# Sequence variants of a minibinder against an Actinomycetes helix-turn-helix regulator

The target is a helix-turn-helix transcriptional regulator from Actinomycetes.

Target sequence: MSTRPPLPMTQELFALLGERWNYAILREVFYGVERFGALQRSLGIAPNTLTARLAVLVDLELLERHRYREDKDWYDYRLTESAREIVPAWITLSQWAANHLRANPTTRRRLRHTGCGELTNPYLTCGHCGAALQGRDLEPVELALEDEGASGSTAAIEPRT

Starting binder, the first parent: MEKKTKEFGKAIAKDIGQAYEYGDYSKKEVKKYIKELIEEVEPEDAEDLDKFARDRIPEVLNN

The two are predicted to dock like this:
Amino acid sequence: MSTRPPLPMTQELFALLGERWNYAILREVFYGVERFGALQRSLGIAPNTLTARLAVLVDLELLERHRYREDKDWYDYRLTESAREIVPAWITLSQWAANHLRANPTTRRRLRHTGCGELTNPYLTCGHCGAALQGRDLEPVELALEDEGASGSTAAIEPRT
Amino acid sequence: MEKKTKEFGKAIAKDIGQAYEYGDYSKKEVKKYIKELIEEVEPEDAEDLDKFARDRIPEVLNN
């Protein structure tokens, strides 16, 4: 059955984020909880489970190890640039969940934009014009060759350019 | 129950040792977690893993 097409990318993303500990570990590392023992205590996770999850996240290139003892193989964990790119999206999802799924919203953890220095929250903008986006600002389309009208036409028509 | 490989067991022992050295784990916690780890590997790997752990955390596991 190796010839079946792979799952859509969105499904792989949610399989990753739906693992019980993957998101929680990445979130703690983002907030600066970087060493094994601190992670274990913060999450209440069994040590053998944490070792396994950290190895998976390193193999997926979402975490990287930084050695702090030359005479031992002992590491702090850091988000990769790839994992940092997900952070604004996670925050927008967390904000939505707090508003609509009655998640516990109380936290002392805040976000500061390093470019301007202010406490902030991310929001989504149009990639073409930069305008802020709300849910009603997007509509789905299916494109073929829209300047030709119906894309299923096989007629040889001179392009309009 | 699936048993852990010797190599994975060594990875866990290194992490426990790091947590002890940094002060996150007490001696009692180290002994507990290492005992549990040894019980989770195949019997033929247990002696090698025990020696590995004792080398990494000698002040706790050798006394």
């Amino acid at each position: 059955m190796s010839t079946r097409p792979p799952l859509p990318m969105t499904q792989e993303l949610f399989a990753l984020l739906g693992e019980r500990w993957n998101y929680a570990i990445l979130r703690e590392v983002f907030y600066g909880v970087e060493r094994f023992g601190a992670l274990q205590r913060s999450l209440g996770i069994a040590p053998n489970t944490l070792t396994a999850r950290l190895a998976v996240l390193v193999d997926l290139e979402l975490l990287e190890r930084h050695r702090y003892r030359e005479d031992k193989d002992w590491y702090d964990y850091r988000l990769t640039e790839s994992a940092r790119e997900i952070v604004p999206a996670w925050i927008t999802l967390s904000q939505w969940a707090a508003n609509h799924l009655r998640a516990n919203p109380t936290t002392r953890r805040r976000l500061r934009h390093t470019g301007c220095g202010e406490l902030t929250n991310p929001y989504l903008t149009c990639g073409h014009c930069g305008a802020a986006l709300q849910g009603r600002d997007l509509e789905p389309v299916e494109l073929a060759l829209e300047d030709e009208g119906a894309s299923g036409s096989t007629a040889a028509i001179e392009p309009r350019t | 129950m699936e048993k852990k490989t010797k190599e994975f067991g060594k990875a866990i022992a290194k992490d426990i040792g790091q947590a002890y050295e940094y002060g996150d784990y007490s001696k009692k916690e180290v002994k507990k977690y290492i005992k549990e780890l040894i019980e989770e590997v195949e019997p033929e790997d247990a002696e090698d893993l025990d020696k590995f752990a004792r080398d990494r955390i000698p002040e706790v596991l050798n006394n």

All structures and binding effects are computational predictions, and none was measured experimentally.

(1) The first variant carries D15T/A19L in binder helix 1. D15 rests against target F36 and hydrogen-bonds to target T51, while A19 only grazes target F36 and G37. Computed binding goes down sharply. The variant has no reliable placement on the target. A lost hydrogen bond or crowding by leucine could be responsible, but this comparison cannot separate the changes.

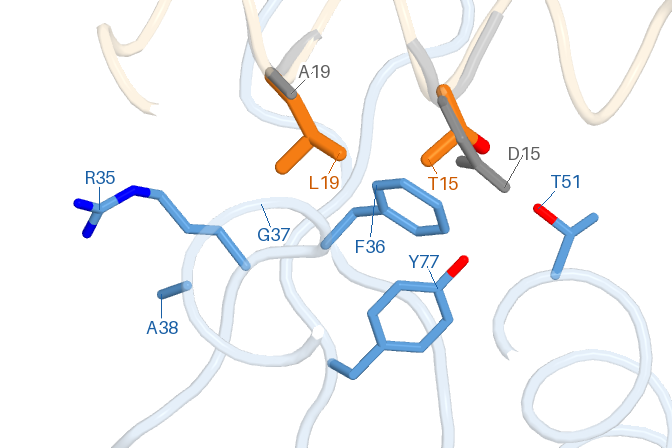
D15T/A19L is overlaid on the parent's pose near target R35, F36, G37, A38 and T51, with old side chains in gray, new ones in orange and target residues in blue. Dashes in these pictures mark polar contacts in a single prediction; the text goes by what most predictions agree on, which may be fewer bonds.

(2) K14D/D24T alters binder K14, which forms a salt bridge with target D73, and loop residue D24, which pairs with target R35, lies against G37 and hydrogen-bonds through its backbone to R41. Predicted binding is reduced. T24 keeps the G37 and R41 contacts without the salt bridge, and the binder shifts: D14 pairs with target R65, and binder D15 loses its bond to target T51. Repulsion between D14 and target D73 may drive the shift, although neither change is isolated.

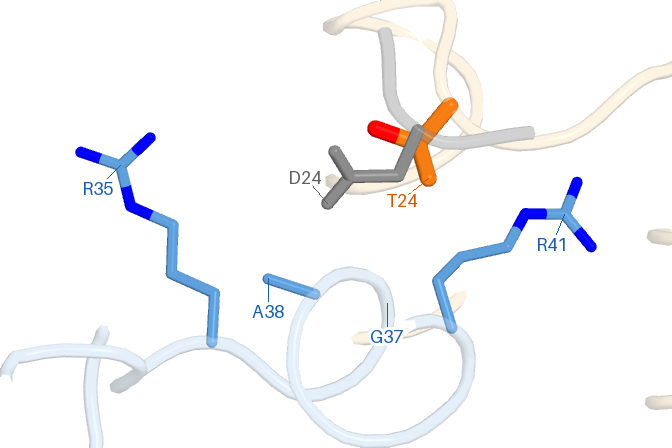
D24T is shown with target R35, G37, A38 and R41.

(3) Q18W replaces a helix 1 glutamine that hydrogen-bonds to target Y68 and the backbone of target Y75, and also contacts target W74. The modelled interface deteriorates. W18 lies against target R35, Y68 and W74 without those hydrogen bonds, and binder Y22 loses contact with Y68. Added aromatic surface apparently does not compensate for glutamine's polar contacts.

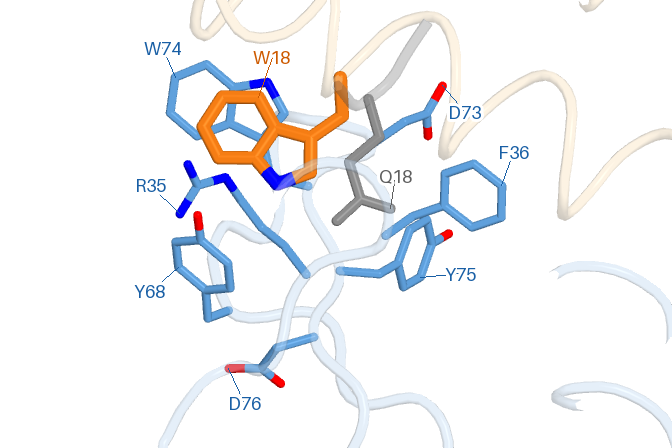
Q18W is shown among target R35, Y68, W74 and Y75.

(4) D15T alone changes the aspartate that contacts target F36 and hydrogen-bonds to target T51. It is predicted to destabilize the complex severely. No dependable binding mode emerges, so this change is enough to reproduce the outcome of variant 1. Threonine lacks the carboxylate and branches close to the backbone, which probably suits this helical interface position poorly.

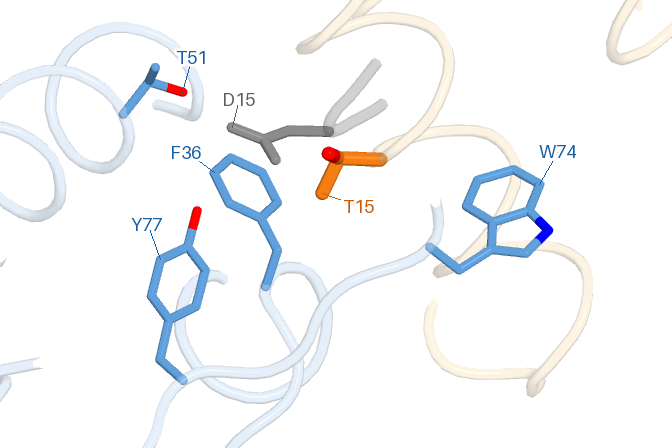
D15T is shown with target F36, T51, W74 and Y77.

(5) E21R reverses the charge of a helix 1 residue that leans on target W74. Computed binding goes down. R21 makes only marginal contact with W74, suggesting that arginine settles against the indole ring less well than glutamate does.

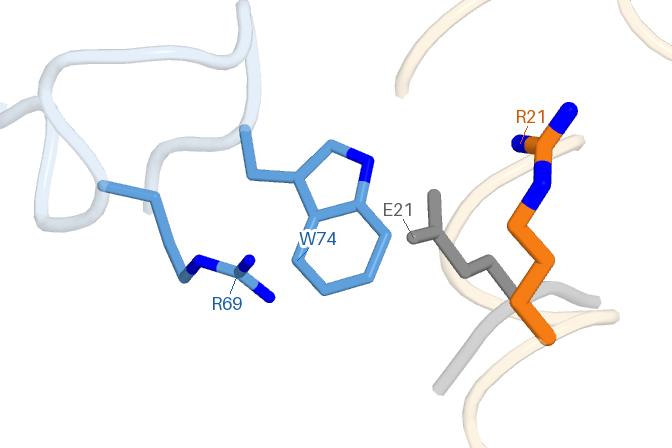
E21R is shown beside target R69 and W74.

(6) K14R/E40Q changes the lysine paired with target D73 and a helix 2 glutamate that hydrogen-bonds to target N48. Predicted binding is essentially unchanged, and the parent is retained. Q40 preserves the hydrogen bond, as an amide can, while R14 only brushes D73. Neither the salt bridge nor the charge at binder position 40 appears essential.

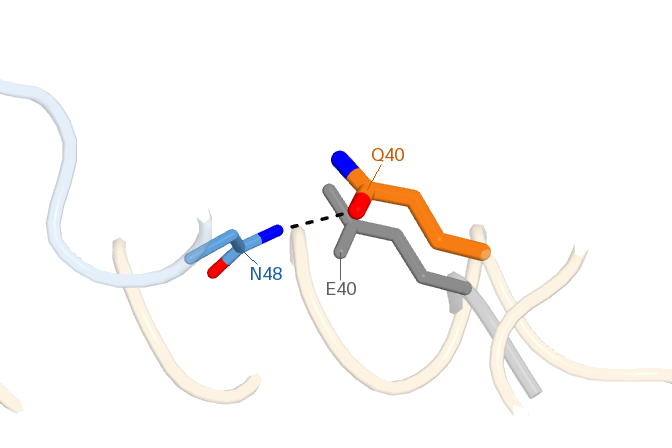
E40Q is shown beside target N48.

(7) Y25F removes the hydroxyl from a binder loop tyrosine that lies against target Q40 and hydrogen-bonds to it. The modelled interface improves, and this variant becomes the parent. F25 contacts target F36 as well as Q40, while binder Y33 now hydrogen-bonds to Q40. The likely benefit is added contact between nonpolar rings, obtained without leaving the target glutamine short of a polar partner.

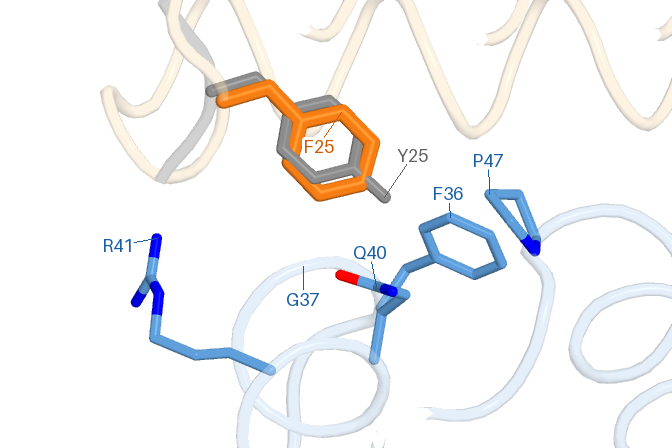
Y25F is shown with target F36, G37, Q40, R41 and P47.

(8) In A19M/D24G, the original alanine lightly touches target F36 and G37. The aspartate, in this parent, forms salt bridges with target R35 and R41, contacts G37 and makes a backbone hydrogen bond to R41. Predicted binding is greatly reduced, and the binder cannot be placed with confidence. Methionine may be too large for the space beside F36, while glycine removes the charge and may loosen the loop. Either or both could contribute.

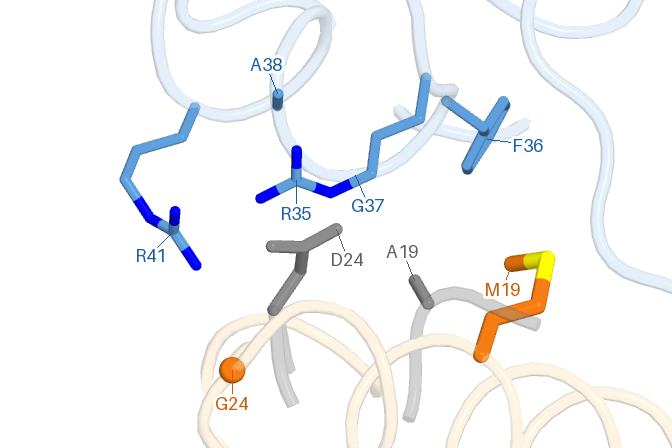
A19M/D24G is overlaid on the parent's pose near target R35, F36, G37, A38 and R41.

(9) I12V/Y22D makes two changes in helix 1, where I12 contacts target N48 and T51, and Y22 lies against target R35, Y68 and W74. Computed binding goes up, and both changes pass into the new parent. V12 keeps the isoleucine's partners and adds target P47. D22 hydrogen-bonds to Y68 and takes over the R35 salt bridge from binder D24. Binder K14 and Q18 regain their polar bonds to target D73 and Y68, respectively, though binder E21 loses a hydrogen bond to W74. A closer fit of the smaller valine or the new polar contacts could explain the gain.

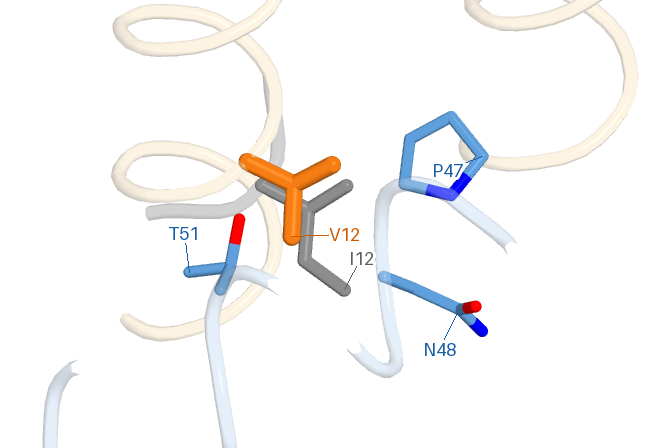
I12V is shown with target P47, N48 and T51.

(10) D22Y/E40M restores tyrosine in place of the aspartate bonded to target R35 and Y68, and replaces the glutamate bonded to target N48. Computed binding stays about level, so neither change is kept. Y22 rests against R35 and Y68, M40 rests against N48, and binder D24 pairs with R35 again. Position 22 seems to accept either polar bonding or aromatic contact, which hints that I12V matters more in variant 9.

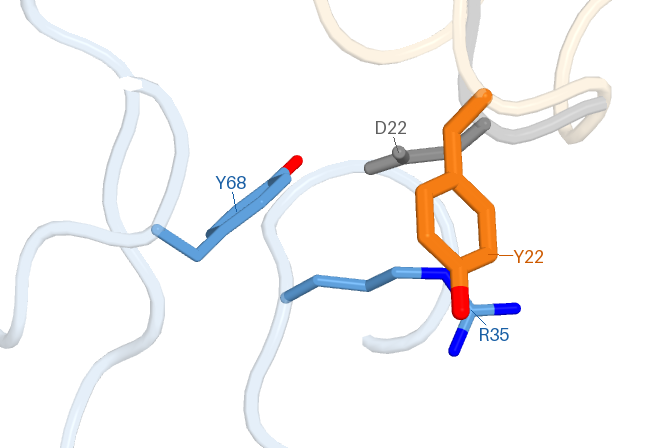
D22Y is shown beside target R35 and Y68.

(11) F8A/Q18W changes a helix 1 phenylalanine that covers target N48, T51 and A52, together with the glutamine that engages target Y68, W74 and Y75. The modelled interface deteriorates markedly. A8 has no persistent target contact. W18 spreads across target R35, F36, Y68, W74, Y75 and Y77 and hydrogen-bonds to Y68, but the Y75 backbone bond disappears, as does the bond from binder D22 to Y68. Q18W is already unfavorable in variant 3, and the larger loss here may reflect F8A or the different parent.

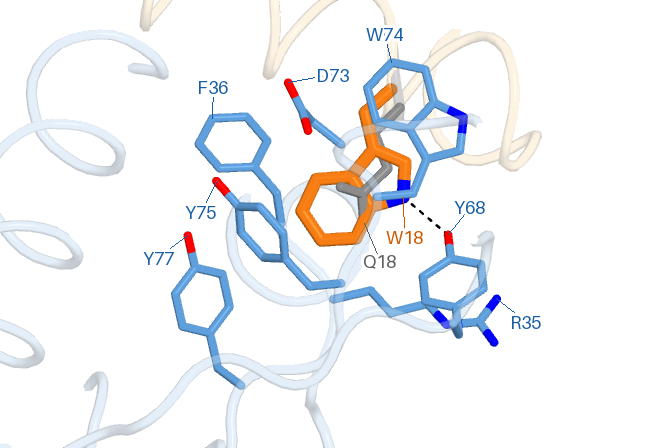
Q18W is shown among target R35, F36, Y68, W74, Y75 and Y77.

(12) D15M/D22Q neutralizes two binder aspartates: D15, which meets target F36 and T51, and D22, which bonds to target R35 and Y68. The pair is predicted to destabilize the complex. M15 stays against F36 without the T51 hydrogen bond. Q22 bonds to Y68 and touches target W74, while binder Q18 loses its hold on Y68. Since position 22 tolerates tyrosine, D15M is the likelier cause, though Q22 may also compete with Q18.

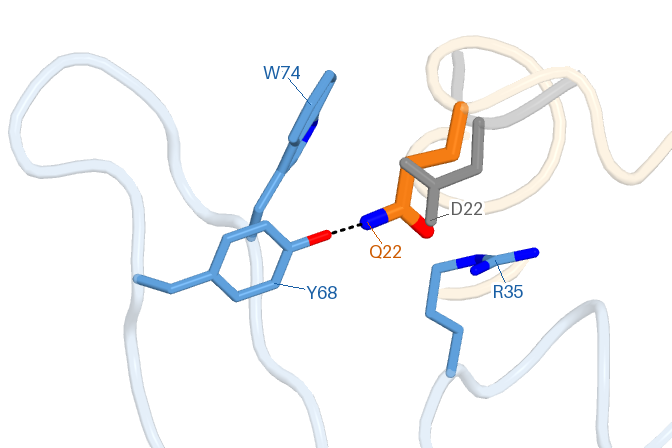
D22Q is shown with target R35, Y68 and W74.

(13) D24Y/E40Y replaces two acidic residues with tyrosine. Binder D24 now touches target G37, hydrogen-bonds to the backbone of target A38 and uses its own backbone to bond to target R41, while E40 bonds to target N48. Predicted binding is about the same, and the parent stands. Y24 lies over G37 and A38 and keeps the R41 bond, whereas Y40 scarcely reaches N48. The tolerance at position 24 may arise because that backbone bond does not require an acidic side chain.

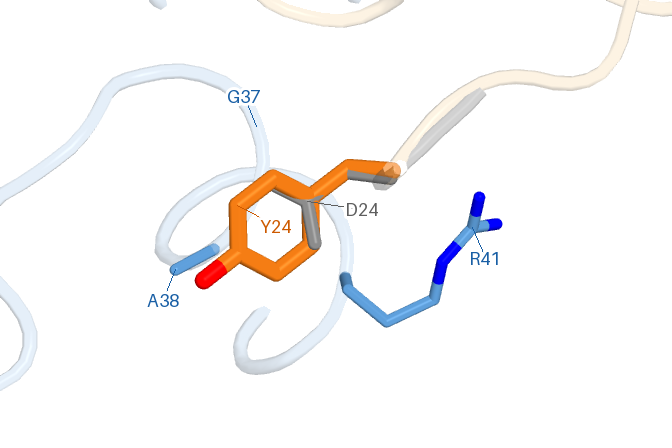
D24Y is shown with target G37, A38 and R41.

(14) E40M alone replaces the helix 2 glutamate that hydrogen-bonds to target N48. The modelled interface neither improves nor deteriorates appreciably, and the change is not kept. M40 touches N48 without a hydrogen bond. This supports reading D22Y in variant 10 as roughly neutral in its own right.

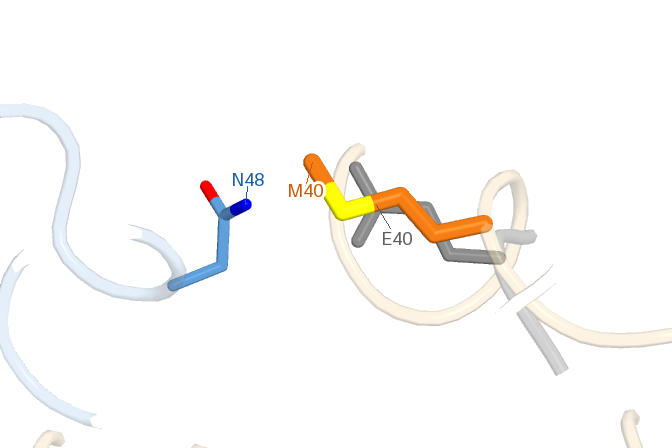
E40M is shown beside target N48.

(15) K4L changes a lysine in the binder's N-terminal loop that makes only glancing contact with target N48. Computed binding holds steady, and the parent is retained. L4 is similarly peripheral, so it probably buries too little nonpolar surface to matter.

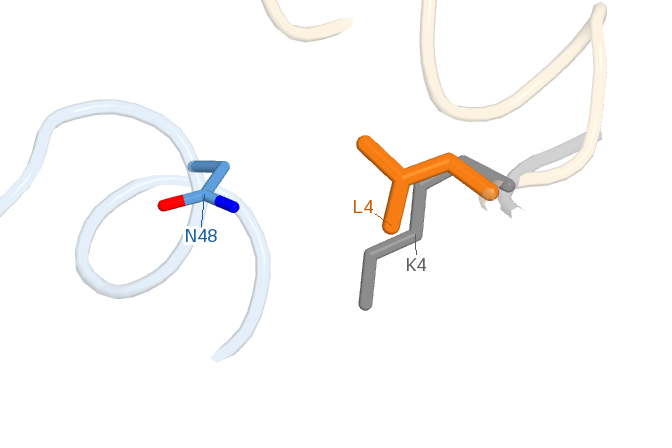
K4L is shown with target N48.

(16) E40A shortens the glutamate bonded to target N48 to a methyl side chain. Predicted binding is effectively unchanged, and the parent keeps E40. A40 makes no lasting contact with the target, which suggests that the hydrogen bond contributes little, perhaps because water can satisfy both partners equally well.

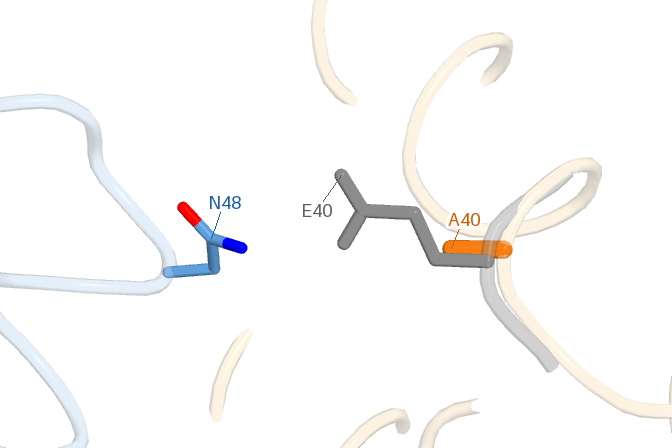
E40A is shown with target N48.

(17) I16L/A19L changes two helix 1 residues in faint contact with the target, I16 near target F36 and P47, and A19 near target F36 and G37. Computed binding goes down steeply. Both leucines contact P47, and L19 also presses on F36. However, binder Q18 loses its contact with target Y68 and its bond to the Y75 backbone, and binder D22 loses its salt bridge with target R35. Extra bulk at position 19 plausibly displaces the helix. Every variant that enlarges A19 fares much worse, although each carries a second change.

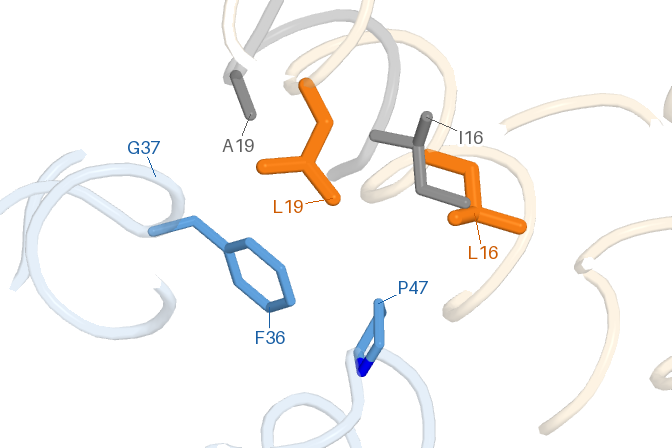
I16L/A19L is shown with target F36, G37 and P47.

(18) F8Q puts a polar side chain in place of the ring lying on target N48, T51 and A52. Predicted binding is little changed, and the parent is retained. Q8 has no consistent target contact, while binder K4 comes to rest on N48. The ring therefore seems dispensable here, and loss of its contacts alone does not explain variant 11.

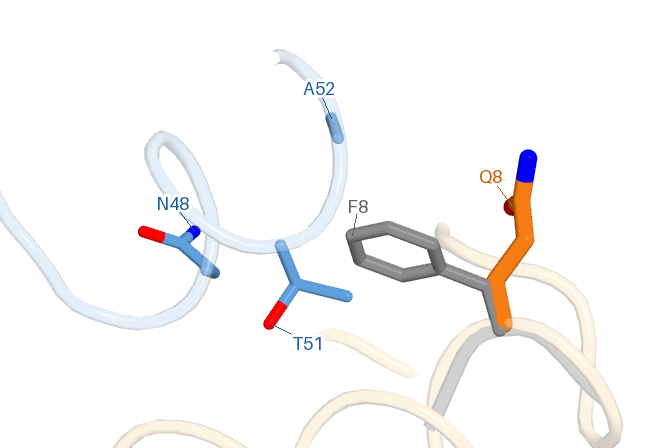
F8Q is shown with target N48, T51 and A52.

The best design overall is variant 9, which carries I12V/Y22D/Y25F relative to the start. Its predicted binding is greatly improved over the starting binder, and its interface is modelled with confidence.

Final binder sequence: MEKKTKEFGKAVAKDIGQAYEDGDFSKKEVKKYIKELIEEVEPEDAEDLDKFARDRIPEVLNN

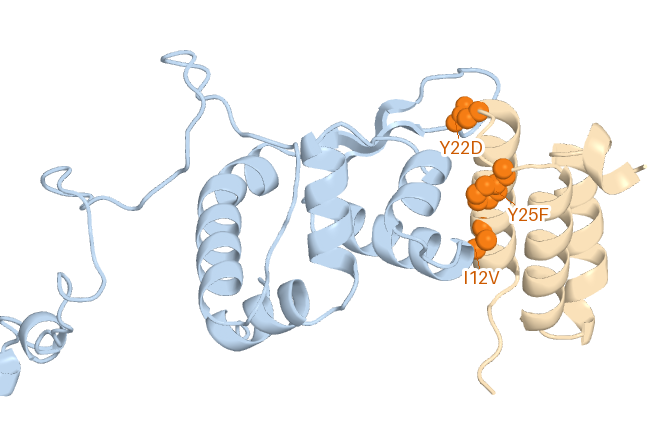
The whole final complex is shown with the target in pale blue, the binder in pale orange and the I12V/Y22D/Y25F side chains as orange spheres.

The predictions favor a binder whose helix 1 combines well-placed polar groups with compact nonpolar side chains. The best-supported positions on that helix are D15, against target F36 and T51; Q18, bonded to target Y68 and the Y75 backbone; and E21, against target W74. In the following loop, phenylalanine is preferred to tyrosine at position 25, beside target F36 and Q40. Valine at binder position 12, facing target P47, N48 and T51, and alanine at 19, facing target F36 and G37, also appear favored, although that evidence comes from paired changes.

Binder position 22 accepts aspartate or tyrosine against target R35 and Y68, and position 24 accepts either while keeping its backbone bond to target R41. Position 40 tolerates varied side chains, and K4L, F8Q and K14R appear to have little computed effect. The predictions argue against threonine at 15, tryptophan at 18 and arginine at 21. With less certainty, they also disfavor methionine at 15, an acidic residue at 14 opposite target D73, and added bulk at 19.